The binder, an antibody Fv, covers a cysteine-bearing loop, the helix that follows it, a neighbouring strand and a tryptophan-bearing loop on a copper chaperone from Acetobacteraceae. All structures and binding effects described here are computed, not measured.

Target: MMRFTIENMNCGGCAKGVTATVKAADPSAEIEVQLDRKEITVSGGRTDSDALRGALQAAGWKAETAPA

Starting design: VH: EVQLVESGGGLVQPGGSLRLSCAASGFTFSDSWMNWVRQAPGKGLEWVGEIRPKSVSSTTHYAESVKGRFTISRDDSKNSLYLQMNSLKTEDTAVYYCARDPPFSLGGLSEEELRAPWGQGTTVTVSS VL: DIVMTQTPLSLSVTPGQPASISCKSSQSLSYPQGHTFLNWVLQKPGQSPQRLIYEASNRDSGVPDRFSGSGSGTDFTLKISRVEAEDVGVYYCMQILEGLTFGQGTKLEIK

Co-folded model of the target and the binder:
């Protein structure tokens, strides 16, 4: 299970855009979004944390790995 | 076939209540962003509210005109969307549509997953 | 709330001629990087609404290529290169960034 904070995920449409970015990078992944905390969790996929953070950042999301 | 079917419309007096249903088929309902949109006679489209998928905690968001009076809910096991309307006003008279807001197109999604269907609508009349 | 303003509110067009509809939002819909939170919807007479254009410029499946969407930020345009009789109806722009709001609609008629 991977966690990211996404500082510019501040709206409903943003959650939809983040979800699309994660699914494009890893179609098998499951995503949960906590908009009030600007946080996502990703599980069940094949992509590692660094690669997924890179995909999010490349799409313009200000994503950082969240501390365990 | 991707389909949405609304039901539960009817005639109701001001101050009354009514519950609308929307039955979904042909797409994965549980990960869909679902909306209610209404259209008063001779008027344009007006958003009523949304309910987000379970992956976004099924949170709801409403237009100011209905906030506090209307409640959107979903039952993913029945592929169904609901609108509970309380304290109805004559201004709530409209055709009510349910509509799917699909994911963004970023490749790897099927044509069915990108469909944005609207239902046929159900009519609510609020009159003395 | 994001306000959507459409112009014109009605169009009367000779078949085969172009049509253009403008939509302006009260705040940017290009947010963030590469996502545009603007759709176009058509409601034909006696029918339910149907999506035509998503993310400002992408045609839905089955939408003829005479329809094109463009724009970014706060200014968006829907163009029909050659209007046909089947294009009659009311066209709405719609933002999907924070809830949904619609423009007032543009009624397209054949003269």
């Amino acid at each position: 299970m991977m966690r990211f904070t996404i500082e510019n995920m501040n709206c409903g449409g943003c959650a939809k855009g983040v979800t699309a970015t994660v699914k494009a990078a890893d179609p098998s992944a499951e995503i949960e979004v906590q908009l009030d905390r600007k946080e996502i969790t990703v599980s069940g996929g094949r992509t590692d944390s660094d690669a997924l953070r890179g995909a999010l950042q490349a799409a313009g999301w200000k994503a950082e790995t969240a501390p365990a | 076939e991707v389909q949405l079917v609304e039901s539960g419309g009817g005639l109701v007096q001001p101050g009354g209540s009514l519950r609308l249903s929307c039955a979904a088929s042909g797409f994965t309902f549980s990960d869909s962003w679902m909306n209610w949109v209404r259209q008063a006679p001779g008027k344009g489209l007006e958003w009523v509210g949304e309910i987000r998928p379970k992956s976004v905690s099924s949170t709801t968001h409403y237009a100011e005109s209905v906030k506090g009076r209307f409640t959107i809910s979903r039952d993913d096991s029945k592929n169904s969307l609901y609108l509970q309307m309380n304290s109805l006003k004559t201004e709530d008279t409209a055709v009510y549509y349910c509509a799917r807001d699909p994911p963004f197109s970023l490749g790897g999604l099927s044509e069915e997953e990108l469909r944005a269907p609207w239902g046929q609508g159900t009519t609510v009349t609020v009159s003395s | 709330d994001i306000v959507m303003t459409q112009t014109p509110l009605s169009l009367s067009v000779t078949p085969g001629q172009p049509a253009s509809i403008s939509c302006k939002s009260s705040q940017s819909l290009s947010y963030p990087q590469g996502h545009t939170f603007l759709n176009w919807v058509l409601q034909k007479p006696g029918q339910s609404p149907q999506r035509l254009i998503y993310e400002a410029s992408n045609r839905d499946s089955g939408v003829p290529d005479r329809f094109s969407g463009s724009g970014s930020g706060t200014d968006f345009t829907l163009k029909i290169s050659r209007v046909e009789a089947e294009d009659v109806g009311v066209y709405y722009c719609m933002q999907i960034l924070e809830g949904l709001t619609f423009g007032q609609g543009t009624k397209l008629e054949i003269k």

Numbering is sequential along each chain. Binder residues are marked VH or VL, and unmarked residues belong to the target.

## VL F37L/E98W

VL Phe37 rests on Gly13 at the start of the helix, and VL Glu98 lies against Cys11. It seems from the prediction that the F37L/E98W variant binds far less strongly than the starting design. No reliable pose emerges, so the loss cannot be traced to either mutation.

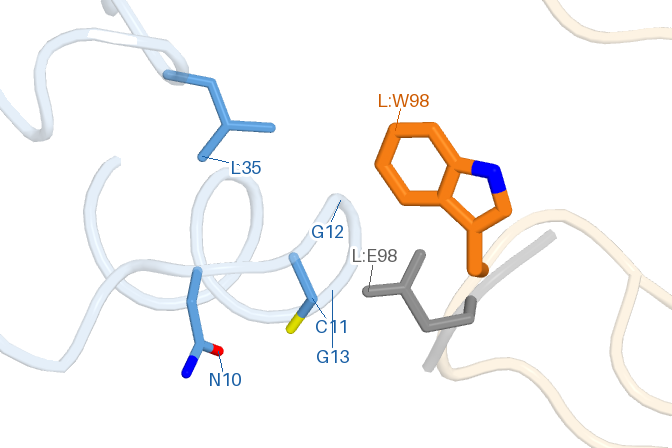
VL E98W is shown with the old side chain gray, the new one orange, and target residues including Cys11 and Gly13 blue. Dashes in these pictures mark polar contacts in a single prediction; the description keeps to bonds found in a majority of the models.

## VH P103D and VL P32T

VH Pro103 grazes Lys16, while VL Pro32 sits against Trp61. There is reason to expect that replacing them with aspartate and threonine, respectively, weakens binding. Neither new residue keeps a steady contact, and VH Leu106 leaves Ala24. Removing the prolines may loosen their loops.

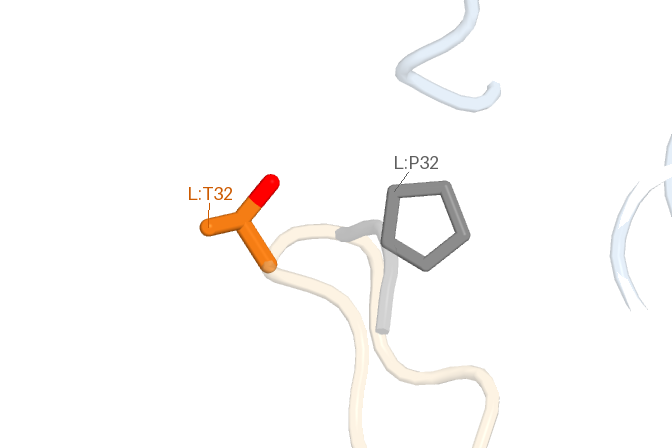
VL P32T is shown with the old binder laid onto the new pose and no target residue close enough to draw.

## VL L97N/E98Y

VL Leu97 and VL Glu98 both touch Cys11, and the leucine forms a backbone-to-backbone hydrogen bond with Gly13. In the L97N/E98Y variant, the binder's predicted hold is weaker. Both replacements still reach Cys11, but the Gly13 bond and the VH Leu106 contact with Ala24 disappear, suggesting a poorer fit at the start of the helix.

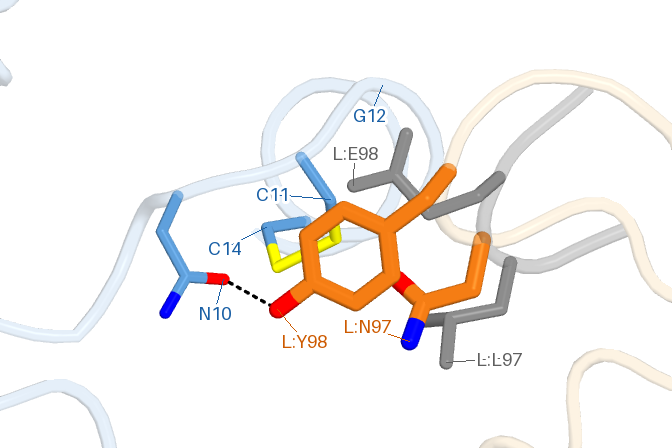
VL L97N/E98Y is shown with Asn10, Cys11, Gly12 and Cys14.

## VL I96F/L97H

VL Ile96, which brushes Lys16, changes together with VL Leu97, the partner of Cys11 and Gly13. The main point about I96F/L97H is that it weakens the modelled interaction. The histidine keeps both contacts, the phenylalanine backbone bonds to Lys16, and VL Gln33 bonds to the Ala58 backbone, while VH Leu106 loses Ala24. These contacts do not readily explain the decline.

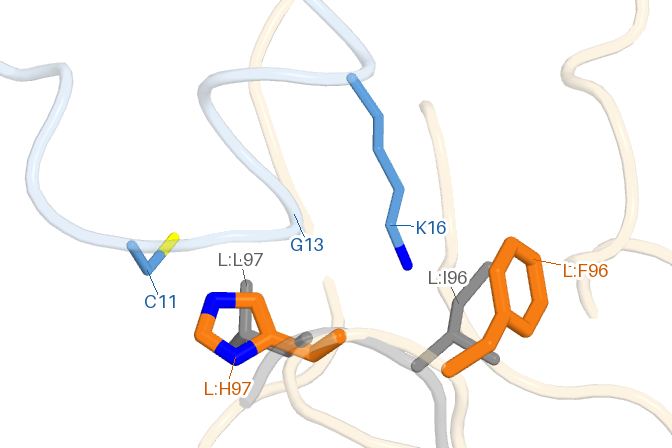
VL I96F/L97H is shown with Cys11, Gly13 and Lys16.

## VL L97P

Here VL Leu97 alone, beside Cys11 and Gly13, becomes proline. Of the starting design and this variant, the better predicted binder is the starting design. Proline only skims Gly12 and Gly13, and it cannot donate a backbone hydrogen bond. Since the histidine variant keeps the Gly13 bond and also falls behind, leucine's nonpolar shape may matter too.

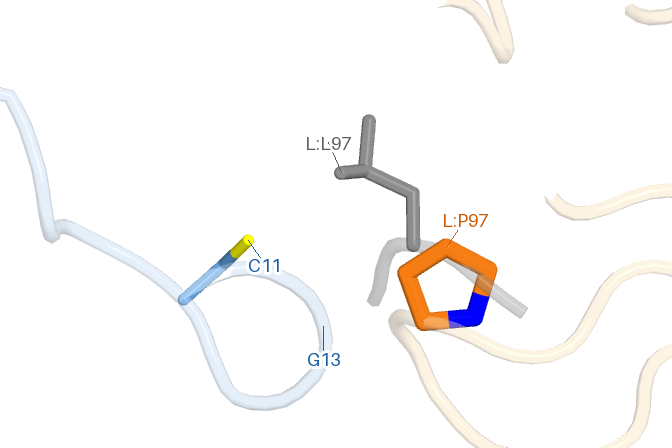
VL L97P is shown with Cys11 and Gly13.

## VH R52F and VL Q33P

VH Arg52 lightly touches Gly12 and Leu35, and VL Gln33 lies against Ala59. The computed effect of changing them to phenylalanine and proline is a reduction in binding. The phenylalanine merely grazes Gly12 and Lys16, and the proline has no lasting contact.

The pose also shifts: VH Trp33 trades Gly12 and Ala15 for Thr19, VH Leu106 moves from Ala20 to Trp61, and VH Glu50 forms a salt bridge with Lys16. The new contacts apparently fail to compensate for the old.

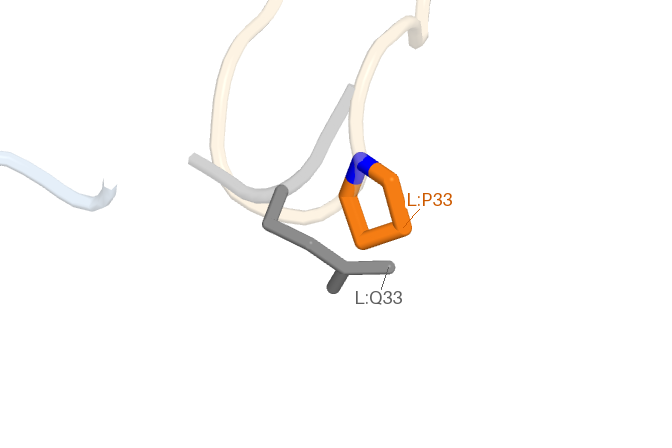
VL Q33P is shown with the old binder laid onto the new pose and no target residue within drawing range.

## VH R52E

This mutation reverses the charge of VH Arg52, near Gly12 and Leu35. The variant appears in the model to bind less strongly than the starting design. The glutamate makes no steady contact and VH Trp33 loses Gly12, although VH Asp31 gains a salt bridge with Lys23 and VH Asp101 packs against Lys16. Both replacements of this arginine accompany the loss at Gly12, so it may help position VH Trp33.

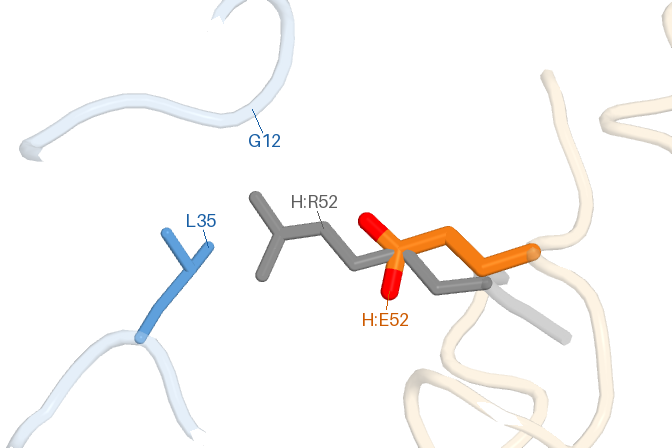
VH R52E is shown with Gly12 and Leu35.

## VH D101S

VH Asp101 forms a salt bridge with Lys16 on the helix. D101S is expected to make binding weaker. Serine hardly reaches the lysine, and VH Leu106 loses Ala24. The likely cost is the missing negative charge opposite Lys16.

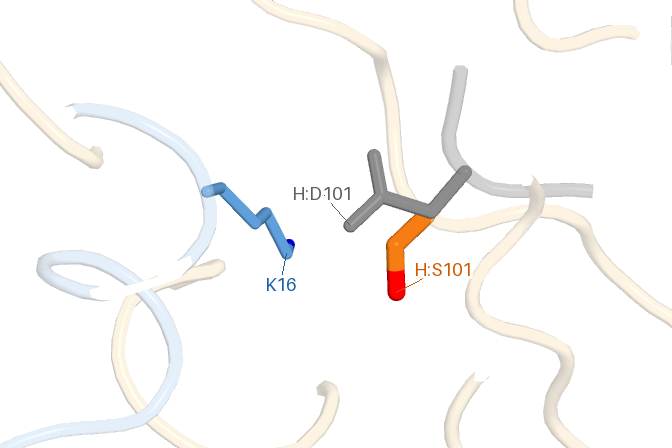
VH D101S is shown with Lys16.

## VH S55M and VL F37L

VH Ser55 pairs its backbone with that of Val33 in the strand, and VL Phe37 covers Gly13. With methionine and leucine in their places, the predicted hold on the target is weaker. The methionine meets Thr19 and Ile31 but gives up the backbone bond, and the leucine loses Gly13. VH Trp33 also leaves Gly12, and VH Leu106 leaves Ala20 and Ala24. A flat ring may suit the backbone exposed at a glycine, though F37L is never tested alone.

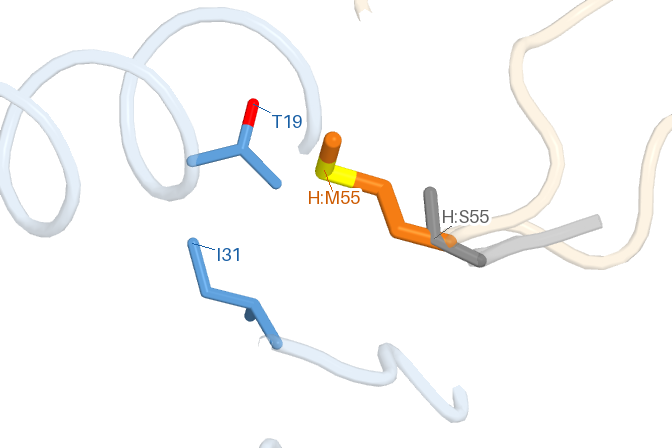
VH S55M is shown with Thr19 and Ile31.

## VH S105Y and VL Y31M

VH Ser105 has no steady partner, whereas VL Tyr31 hydrogen-bonds to Asn10 and touches Cys14. The finding for S105Y with Y31M is that the pair strengthens the predicted interaction, and both are carried forward.

The methionine gives up Asn10 but packs against Cys14 and Trp61. VL Gln33 gains a hydrogen bond to the Gly60 backbone, while VH Leu106 loses Ala24. A flexible, nonpolar side chain plausibly suits this patch of sulfur and aromatic ring. VH Tyr105 makes no lasting contact, but an indirect contribution remains possible.

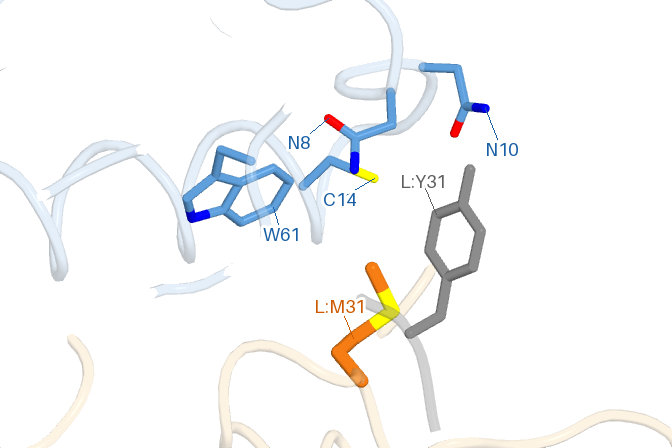
VL Y31M is shown with Asn8, Asn10, Cys14 and Trp61.

## VH V56I and VL Q33L

VH Val56 rests on Val33, and VL Gln33 now spans Ala59, Gly60 and Trp61. Between the best design so far and the variant with isoleucine and leucine at these sites, the prediction favors the former. The isoleucine keeps Val33, but the leucine retains only Ala59. VH Trp33 also loses Ala15, and VH Leu106 loses Ala20. Leucine's side chain cannot hydrogen-bond to Gly60, which probably contributes.

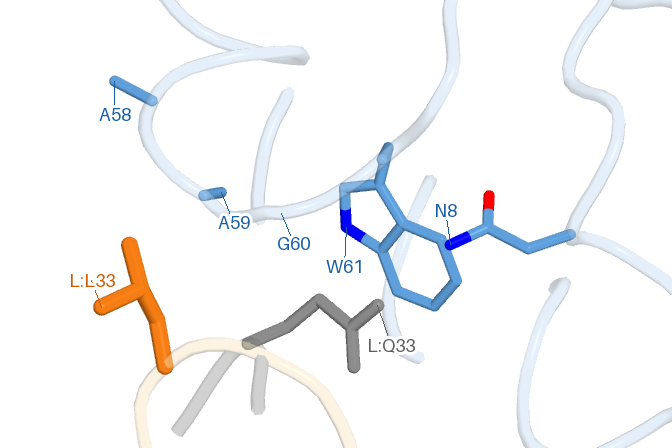
VL Q33L is shown with Asn8, Ala58, Ala59, Gly60 and Trp61.

## VL H35F

VL His35, which just reaches Gly17 and Ala20, becomes phenylalanine. Judged against the best design so far, the predicted effect on binding is an improvement, and the mutation is kept. The new ring packs against Gly17, Ala20 and Trp61. The small helix residues probably leave a shallow nonpolar hollow beside the tryptophan that suits phenylalanine better than the more polar histidine.

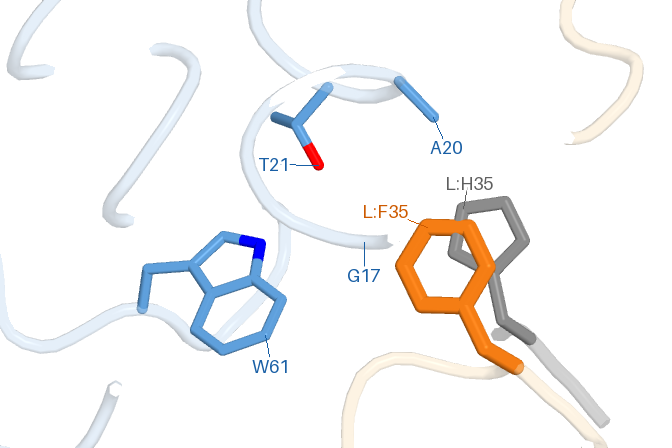
VL H35F is shown with Gly17, Ala20, Thr21 and Trp61.

## VH S57E/G107E

VH Ser57 brushes Val33 and Gln34, while VH Gly107 has no steady contact. The S57E/G107E variant seems, as modelled, to bind more strongly than the best design so far, and both mutations are retained. VH Glu57 lies along Gln34, although it approaches the like-charged Asp36, and VH Glu107 finds no partner. Added packing may outweigh the repulsion, but neither mutation can be credited separately.

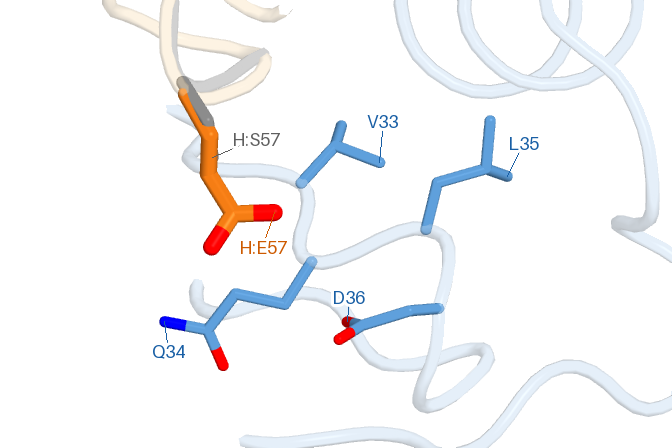
VH S57E is shown with Val33, Gln34, Leu35 and Asp36.

## VL M31Y/N58K

VL Met31, now touching only Cys14, reverts to tyrosine, and VL Asn58, which lacks a steady contact, becomes lysine. There is reason to expect weaker binding from this pair. The tyrosine bonds to the Asn8 backbone and touches Asn8, Cys14 and Trp61, while the lysine stays unengaged. However, VL Gln33 loses its Gly60 bond and its Trp61 contact, suggesting that the bulkier ring displaces a useful neighbour.

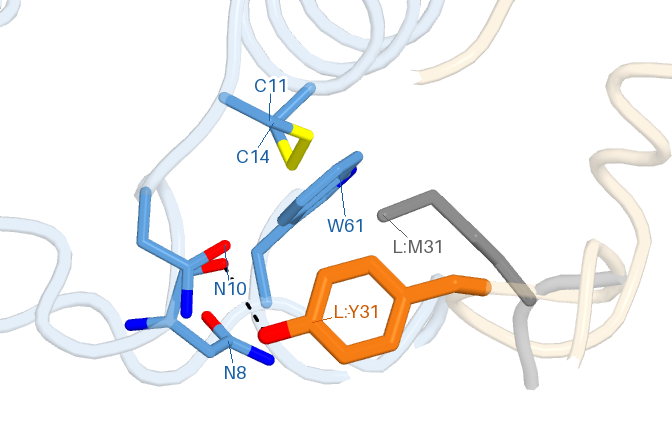
VL M31Y is shown with Asn8, Asn10, Cys11, Cys14 and Trp61.

## VL N58K/I96V

Neither VL Asn58 nor VL Ile96 steadily contacts the target at this stage. In the N58K/I96V variant, the computed hold is essentially unchanged, and the pair is not adopted. The replacements are equally unengaged. This points to M31Y as the likelier cause of the preceding loss.

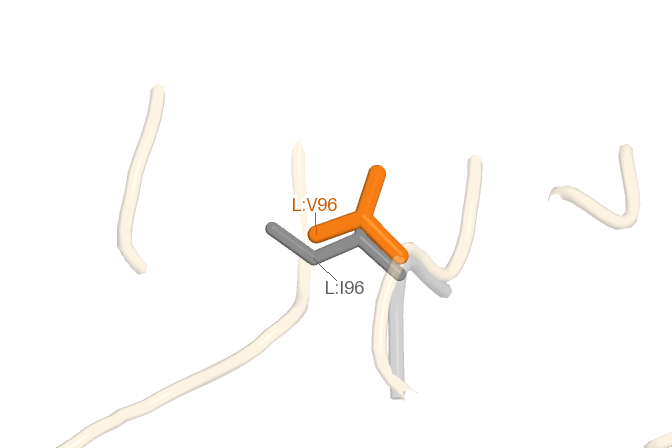
VL I96V is shown with no target residue near enough to draw.

## VH P102D/F104Y

The backbone of VH Pro102 hydrogen-bonds to Lys16, and VH Phe104 lies across Lys16, Gly17 and Ala20. What matters about P102D/F104Y is that it weakens the predicted interaction. Both positions lose their contacts. VL Pro32 moves onto Gly60 and Trp61, VL Gln33 trades Gly60 for Gly17, and VL Phe35 loses Gly17. Proline's rigidity, a ring without a hydroxyl, or both may help seat this loop on the helix.

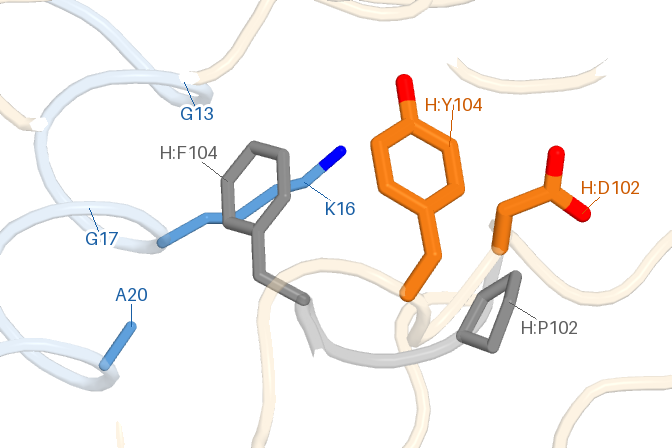
VH P102D/F104Y is shown with Gly13, Lys16, Gly17 and Ala20.

## VH F29L and VL E98D

VH Phe29 has no stable partner on the target, and VL Glu98 touches Cys11. Of the best design so far and the variant carrying leucine and aspartate here, neither is predicted to bind clearly better, so the mutations are dropped. The leucine remains unengaged and the shorter acid still reaches Cys11. VL Met31 moves from Cys14 to Trp61, and VL Gln33 loses Gly60, suggesting that its hydrogen bond is not indispensable.

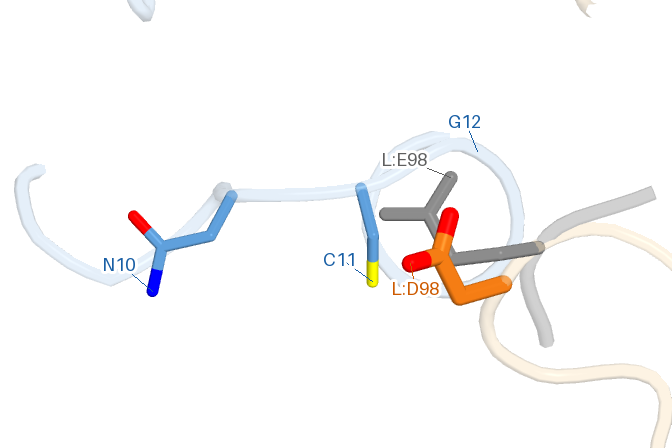
VL E98D is shown with Asn10, Cys11 and Gly12.

## Final design and target preferences

The best design overall carries VH S57E/S105Y/G107E and VL Y31M/H35F. It has a confidently modelled interface and is predicted to bind far better than the starting design.

Final design: VH: EVQLVESGGGLVQPGGSLRLSCAASGFTFSDSWMNWVRQAPGKGLEWVGEIRPKSVESTTHYAESVKGRFTISRDDSKNSLYLQMNSLKTEDTAVYYCARDPPFYLEGLSEEELRAPWGQGTTVTVSS VL: DIVMTQTPLSLSVTPGQPASISCKSSQSLSMPQGFTFLNWVLQKPGQSPQRLIYEASNRDSGVPDRFSGSGSGTDFTLKISRVEAEDVGVYYCMQILEGLTFGQGTKLEIK

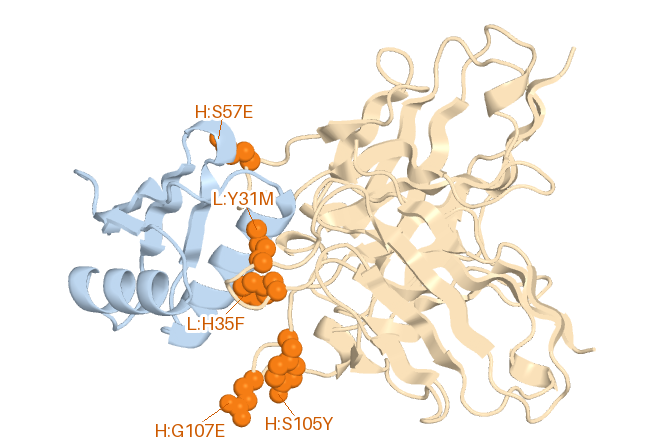
The final complex is shown with the target pale blue, the binder pale orange, and side chains that differ from the start as orange spheres.

Along the helix, the predictions favor aromatic and nonpolar cover from VH Trp33, VH Phe104, VH Leu106, VL Phe37 and VL Phe35, the last being the only gain isolated to one mutation. Within that cover, Lys16 is best met by the negative charge of VH Asp101 and the backbone of VH Pro102.

Around the cysteines and Trp61, they favor leucine at VL 97, flexible methionine at VL 31 and hydrogen-bonding glutamine at VL 33, with either acid tolerated at VL 98. On the strand, they favor backbone pairing by VH Ser55 and packing by VH Val56 and the longer VH Glu57.

They argue against removing the acid at VH 101, reversing the charge of VH Arg52 or placing proline at VL 97. Less directly, paired mutations also caution against losing the ring at VL 37, restoring tyrosine at VL 31 or replacing the interface prolines with polar residues.